# Shaping a minibinder against a MaoC-like domain protein

The target is a MaoC-like domain protein from Gammaproteobacteria.

Target sequence: MNLLENYTINELSVGQTASYSKTLTERDIVLFAACSGDVNPVHLDKDYAATTPFGEPIGHGMWTGALVSAAIATCLPGPGSVYRSQSIAFKHPVKPGDVVTVTLTVAEIKARIKLVTLACEAHNQDGKLIAKGTAEVIAPSEKLSIKAGELPDIRVG

Starting binder: MTQFEAYDEIVALHNELEADPSPETLADAKRRTRRFIRETEGEPAAAALFEAYLAVLNGVDPQDVNFNQ

A model of the two together, with the target as the first chain:
Amino acid sequence: MNLLENYTINELSVGQTASYSKTLTERDIVLFAACSGDVNPVHLDKDYAATTPFGEPIGHGMWTGALVSAAIATCLPGPGSVYRSQSIAFKHPVKPGDVVTVTLTVAEIKARIKLVTLACEAHNQDGKLIAKGTAEVIAPSEKLSIKAGELPDIRVG
Amino acid sequence: MTQFEAYDEIVALHNELEADPSPETLADAKRRTRRFIRETEGEPAAAALFEAYLAVLNGVDPQDVNFNQ
């Protein structure tokens, strides 16, 4: 059973961290393009991408942003969090095969209104900074231990 | 007023109180929060957030109130 846990406001501390990792696959690029509508050929067209400084198709910057969202919603503070705002700056492209790790750090807690500020950083397998930013979330109101959602089998091509 | 807009007002009230935590600022925050409760009478999600904040201003532990309406 794949259970997700959370942290309520009194369980959070400044300096607390969590991490979340995912490998970017070519399949992920296609799925993100399909659901987002971002069909820029730099992501999907090998011939076009070969003419760019990247030399090959690159992942969407906002795919890394989606990993930050996943880390918040499933890890810290986890289920029941209300995502209020996000800033993000992109520092390095992500390529197929890269492992992107998001690290969240609790930077500030306004306990009386349950507002938590998270520092967000994403690094690849070589330690390169991919993206960084700040999120504001409202901490979960109740302690939860709930089953993760299940994905259907999804085929591309 | 949506619950998202209500929370923004609560953040603004709280920031004023943090900047000047005098008894007068606290009393003003309570007065303004009560006014928001009246103004959102027909908008239960927004009103619930202001009632939660008023409870916190009156000393209720934040763990015991819900801001995720």

All structures and binding outcomes here are computed predictions, not measurements.

## Helix 1 and the target's arginines

Problem: What would you expect if D8→H were applied to the binder?

Solution: Expect much weaker binding. D8, in helix 1, forms a salt bridge with target R84, and with histidine the variant has no reliable modelled placement. A mostly neutral ring probably cannot replace the charge pairing. The starting design remains the parent, the design on which the next swap is made.

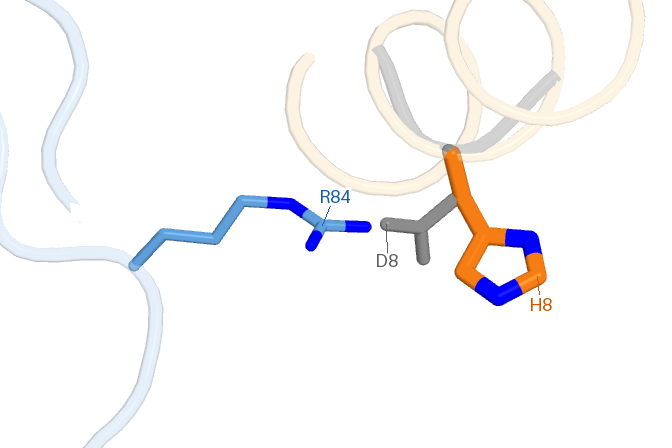
D8→H laid onto the parent's pose near target R84, with the old side chain gray, the new one orange and target residues blue. Dashes in these pictures mark polar contacts in a single prediction; the text counts only contacts that most of the models share.

Problem: What is your verdict on H14→D: a help, a hindrance or neither?

Solution: A predicted help. H14, in helix 1, rests against target R112 and I113. Aspartate keeps both contacts and adds a salt bridge to R112, a likely source of the gain. Binder Y7 and V11 also settle against I113, and binder L17 against R112. This variant becomes the parent.

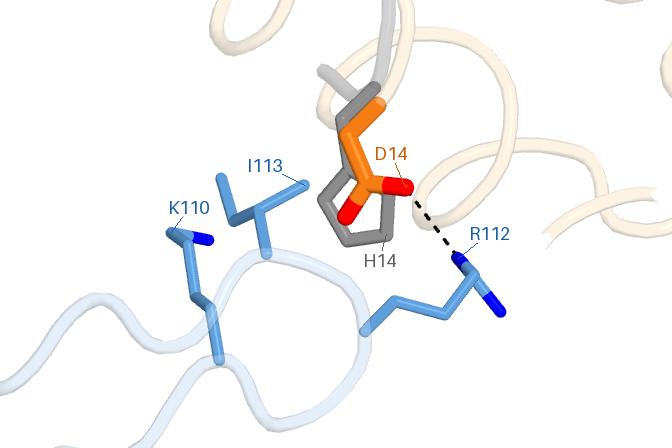
H14→D with target K110, R112 and I113.

Problem: What does L17→E do to affinity for the target?

Solution: It reduces predicted affinity. The helix 1 leucine lies against target R112, whereas glutamate forms a salt bridge with it. Binder D14 gains a bridge to target K110 but stops packing against R112. Nonpolar contact with the arginine's long stem may be worth more than a second acid. L17 stays.

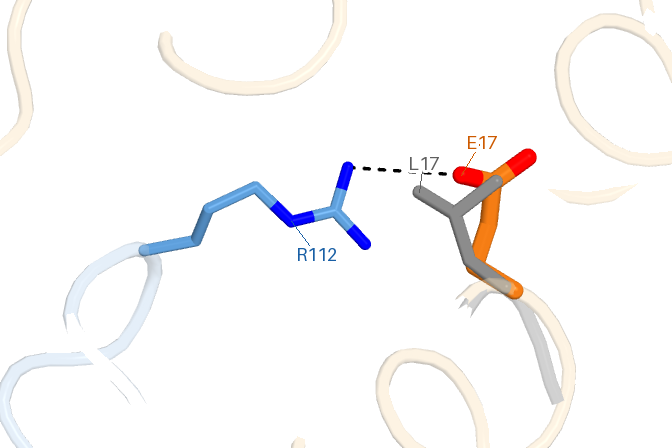
L17→E with target R112.

## The binder's C-terminal loop

Problem: In which direction does D61→L push binding?

Solution: Downward, in the prediction. Loop residue D61 only grazes target N10, and leucine finds no lasting partner. Binder Y7 also loses contact with target L115. A hydrophobic side chain may suit this polar edge poorly, so the swap is dropped.

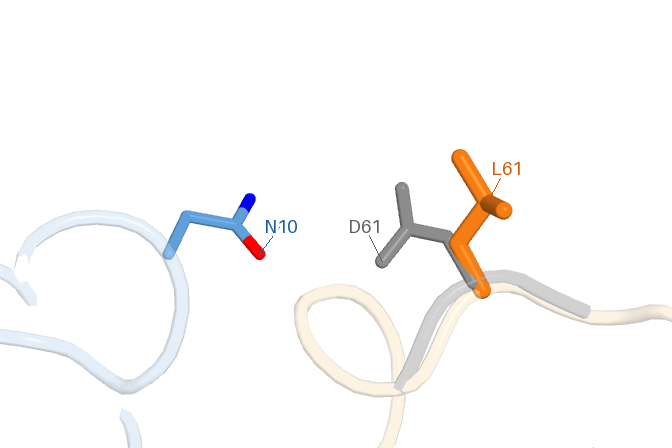
D61→L with target N10.

Problem: What does N68→T do to the interaction?

Solution: Nothing notable; the modelled interaction holds. N68, near the binder's end, hydrogen-bonds to target S141 and the backbone of target G80 and A139, and touches target V82. Threonine gives up the backbone bonds, keeps the rest and adds packing on target I138. Those bonds appear replaceable, but the parent keeps N68.

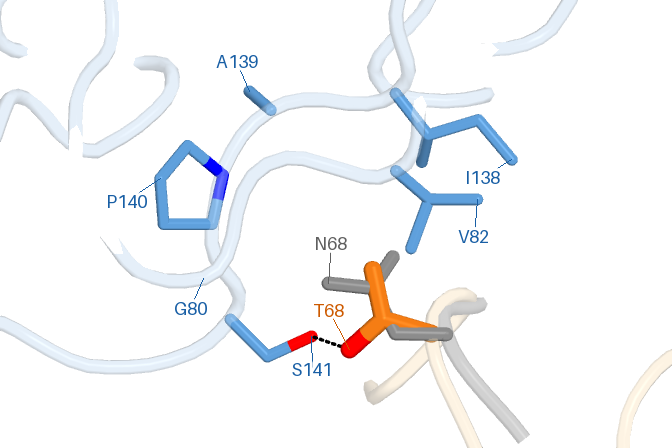
N68→T with target G80, V82, I138, A139 and S141.

Problem: Would you expect A45→R/F67→Y to loosen the binder's hold?

Solution: No, the hold is predicted to tighten. Position 45, in helix 3, has no stable target contact with either side chain. In the loop, F67 lies against target I113 and K114. Tyrosine preserves this, adds packing on target R112 and hydrogen-bonds to its backbone. The new hydroxyl is a plausible explanation, but neither swap is tested alone. Both enter the parent.

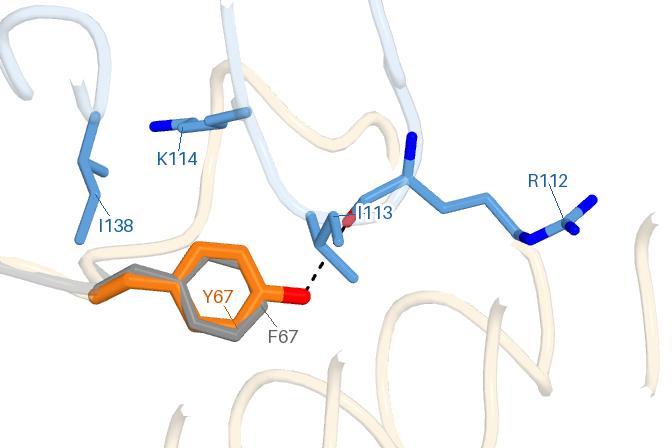
F67→Y with target R112, I113, K114 and I138.

## Side chains around target I113

Problem: What would you expect from Y7→L?

Solution: Expect far weaker binding. Y7, in helix 1, packs against target R84, I113, L115 and I138 and hydrogen-bonds to the I113 backbone. Leucine retains only R84 and I138. It is shorter and has no hydroxyl, so it probably cannot both fill this patch and anchor to the backbone. Y7 stays.

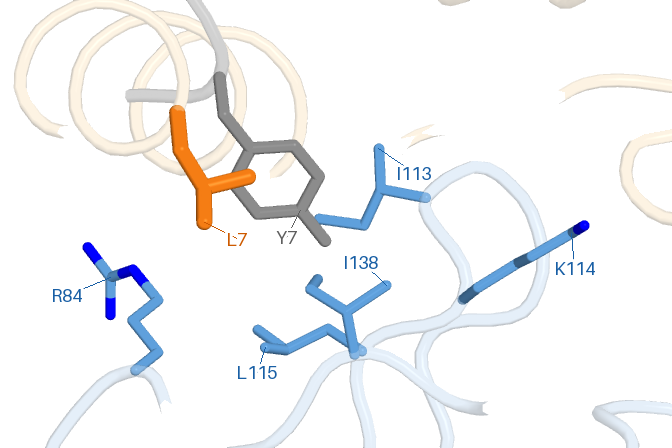
Y7→L with target R84, I113, L115 and I138.

Problem: Is D14→Y/Y67→L a help, a hindrance or neither?

Solution: A large predicted hindrance. Tyrosine at 14 touches target K110, R112 and I113 but forfeits the salt bridge. Leucine at 67 keeps target I113 and K114 but loses both the packing and the backbone bond to R112. Binder Y7 and V11 also lose packing on I113, and binder L17 on R112. Either swap could be responsible, and neither is kept.

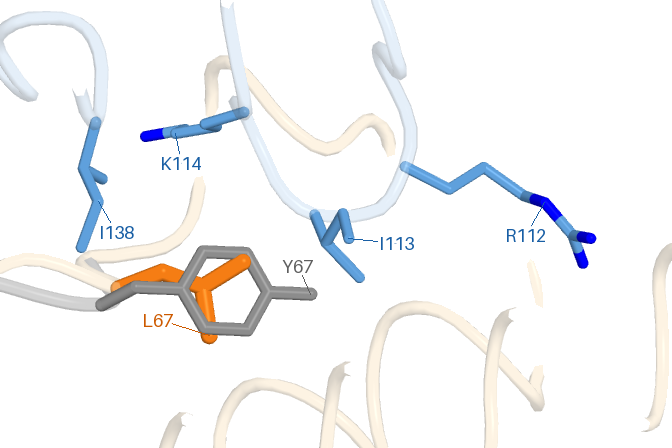
Y67→L with target R112, I113, K114 and I138.

## The loops and neighbouring helices

Problem: What does E41→R/Q63→A do to affinity?

Solution: It leaves predicted affinity about the same. Binder loop position 41 has no consistent target contact with either charge. Q63 touches and hydrogen-bonds to target T8, while alanine merely brushes target I9, N10, K114 and S141. The T8 bond seems dispensable. The parent is unchanged.

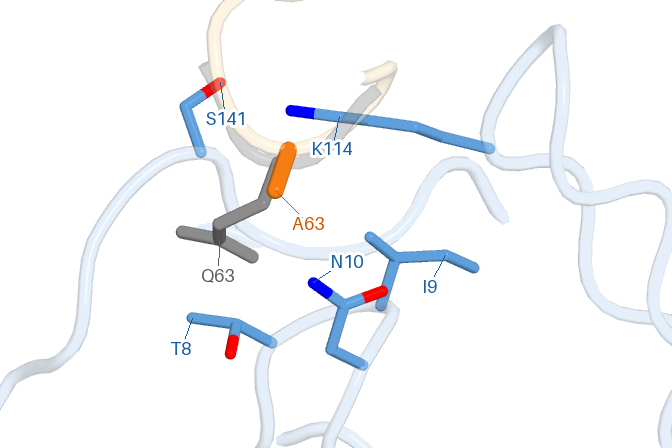
Q63→A with target T8, I9, N10, K114 and S141.

Problem: Which way does N66→L push binding?

Solution: Sharply downward, as modelled. Loop residue N66 sits against target S141, whereas leucine makes no sustained contact and the binder shifts position. Binder Y7 loses packing on target I113, and binder P62 on target A111. Asparagine may help shape the loop, since its one contact hardly explains so large a loss. N66 stays.

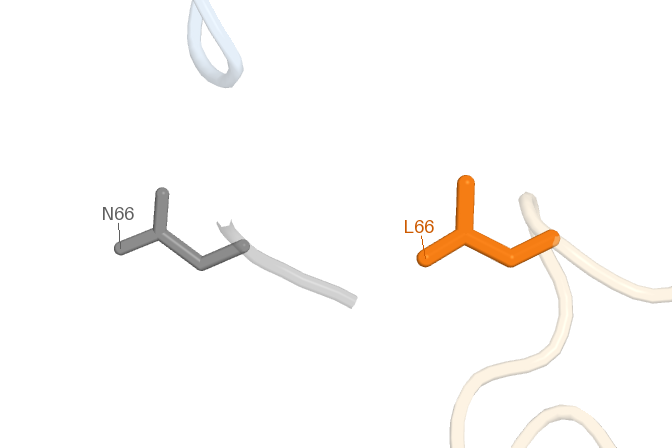
N66→L with the old binder laid onto the new pose and no target residue close enough to draw.

Problem: Say what T25→V does to the interaction.

Solution: The predicted interaction holds about steady. Position 25 is in helix 2, where neither threonine nor the similarly sized valine engages the target. The swap is not carried forward.

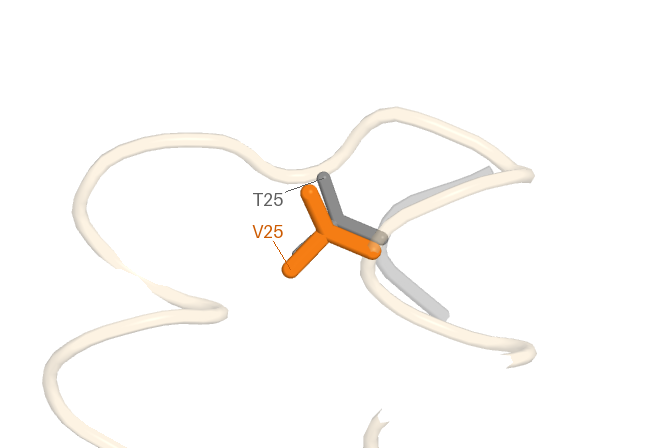
T25→V, with no target residue close enough to draw.

Problem: Would you expect L17→D/P62→T to loosen the hold?

Solution: Yes, it is predicted to loosen greatly. Like glutamate earlier, aspartate at 17 trades packing on target R112 for a salt bridge, and binder D14 again loses its packing there. Threonine at loop position 62 keeps proline's R112 contact and backbone bond to target K114, but loses target A111. An acid at 17 and a more flexible loop could both contribute. Both swaps are dropped.

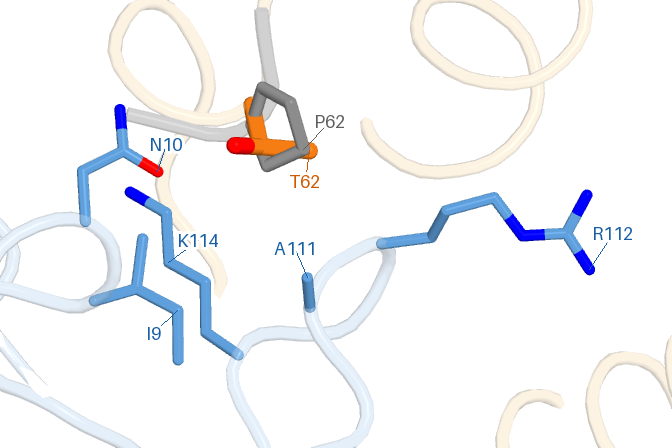
P62→T with target A111, R112 and K114.

Problem: What would you expect if L49→A were applied?

Solution: Expect stronger binding, probably. Neither side chain at this helix 3 position makes a lasting target contact. Binder Y67 even loses packing on target R112, and binder N68 its bonds to the backbone of target G80 and A139, so the contacts do not explain the gain. This variant becomes the parent.

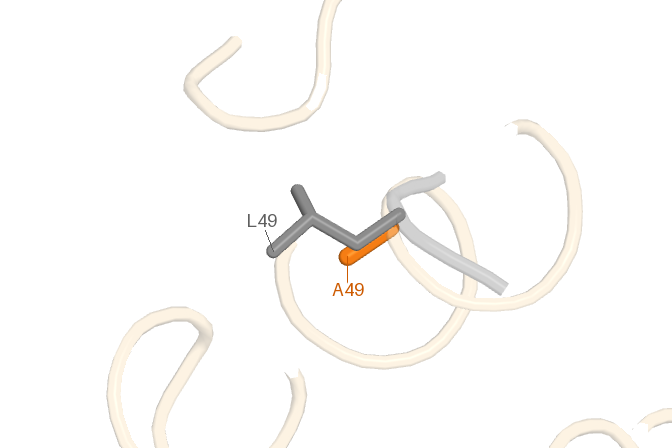
L49→A, with no target residue close enough to draw.

## Around target R112, T8 and N10

Problem: What is your verdict on D14→V?

Solution: A severe hindrance in the prediction. D14 packs against target R112 and I113 and pairs with the arginine's charge, while the valine variant cannot be placed with confidence. Lost charge alone is an incomplete explanation, since the original histidine supports a pose. Valine's nonpolar, branched shape may also fit this helix site badly. D14 stays.

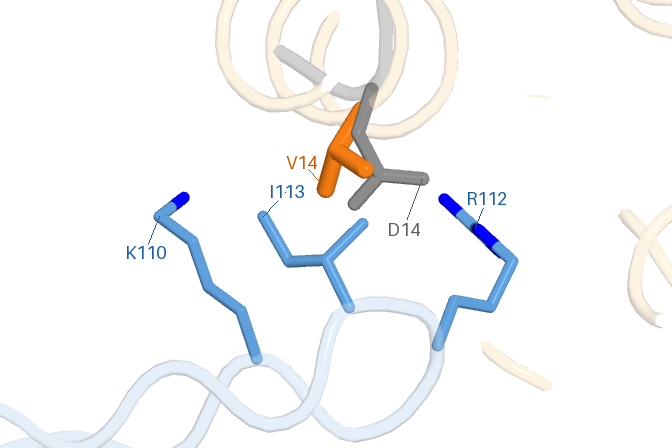
D14→V laid onto the parent's pose, with target K110, R112 and I113.

Problem: What does Q63→K do to affinity?

Solution: It leaves computed affinity essentially alone. Lysine gives up glutamine's hydrogen bond and packing with target T8 and leans on target N10. Together with the alanine variant, this suggests a tolerant loop position. The parent keeps Q63.

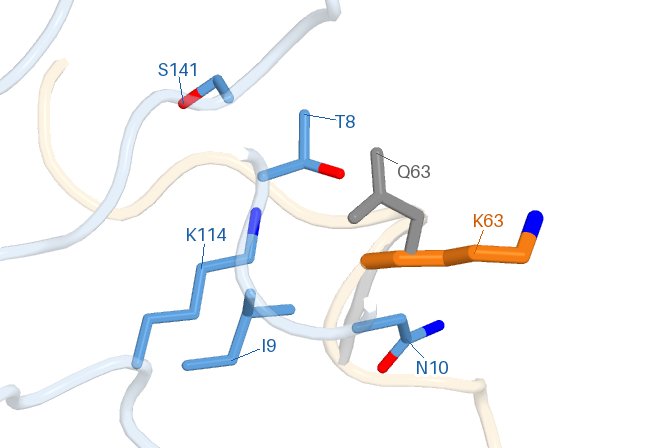
Q63→K with target T8 and N10.

Problem: In which direction does L17→F push binding?

Solution: Nowhere much; predicted binding stays put. Phenylalanine lies against target R112 as leucine does. A close approach between two acids, binder E18 and target E108, disappears without evident benefit. Position 17 seems to accept either nonpolar side chain, and L17 is retained.

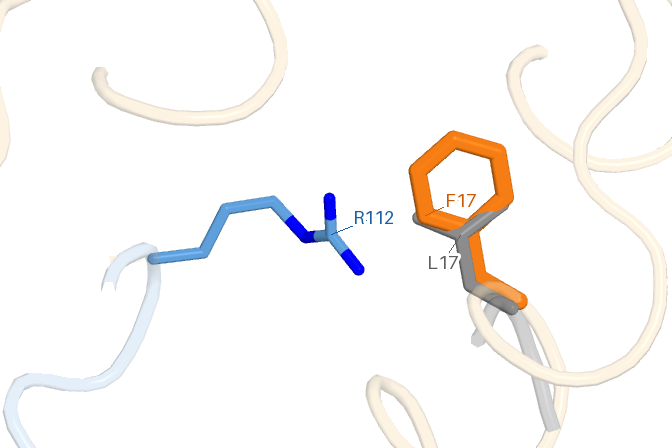
L17→F with target R112.

Problem: Say what D61→Q does to the interaction.

Solution: Little; the modelled interaction holds. In this parent D61 hydrogen-bonds to target N10. Glutamine loses that bond, and binder Q63 loses its contacts with target T8. Since leucine also lacks a partner here yet fares worse, polarity may matter more than the bond itself. D61 stays.

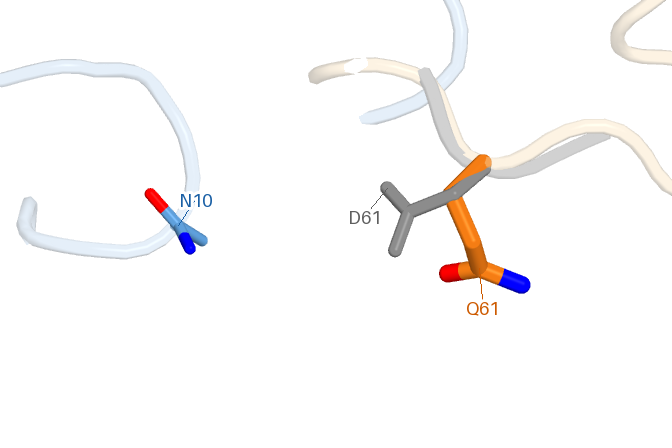
D61→Q with target N10.

## The whole interface

The best design carries H14→D/A45→R/L49→A/F67→Y. It is predicted to bind far better than the starting binder, with a confidently modelled interface.

Final binder: MTQFEAYDEIVALDNELEADPSPETLADAKRRTRRFIRETEGEPRAAAAFEAYLAVLNGVDPQDVNYNQ

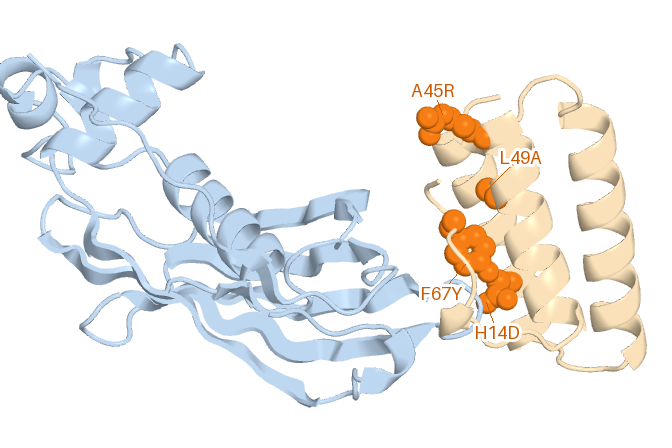
The final complex, with the target pale blue, the binder pale orange and side chains that differ from the start as orange spheres.

The predictions favor a binder that surrounds the target's R112–I113 loop and meets nearby basic residues with well-placed acids. In helix 1, they favor tyrosine at 7 for packing and a backbone bond to target I113, aspartate at 8 for target R84, and aspartate at 14 for target R112. Position 17 does better with leucine or phenylalanine against R112. Binder I10, V11, Y53 and V56 add packing around this loop, and binder E18 pairs with target K110, though none of these is varied.

In the binder's C-terminal loop, the predictions favor asparagine at 66 and a polar residue at 61, while the backbone at 62 and 65 bonds to target K114. Proline at 62 and tyrosine at 67 look worth keeping, although the evidence comes from paired swaps. Positions 63 and 68 allow some freedom. Away from the target, alanine is favored over leucine at 49 for reasons that remain unclear.

The changes to avoid, by these predictions, are leucine at 7, 61 or 66, histidine at 8, valine at 14, and an acid at 17, even though it makes a salt bridge.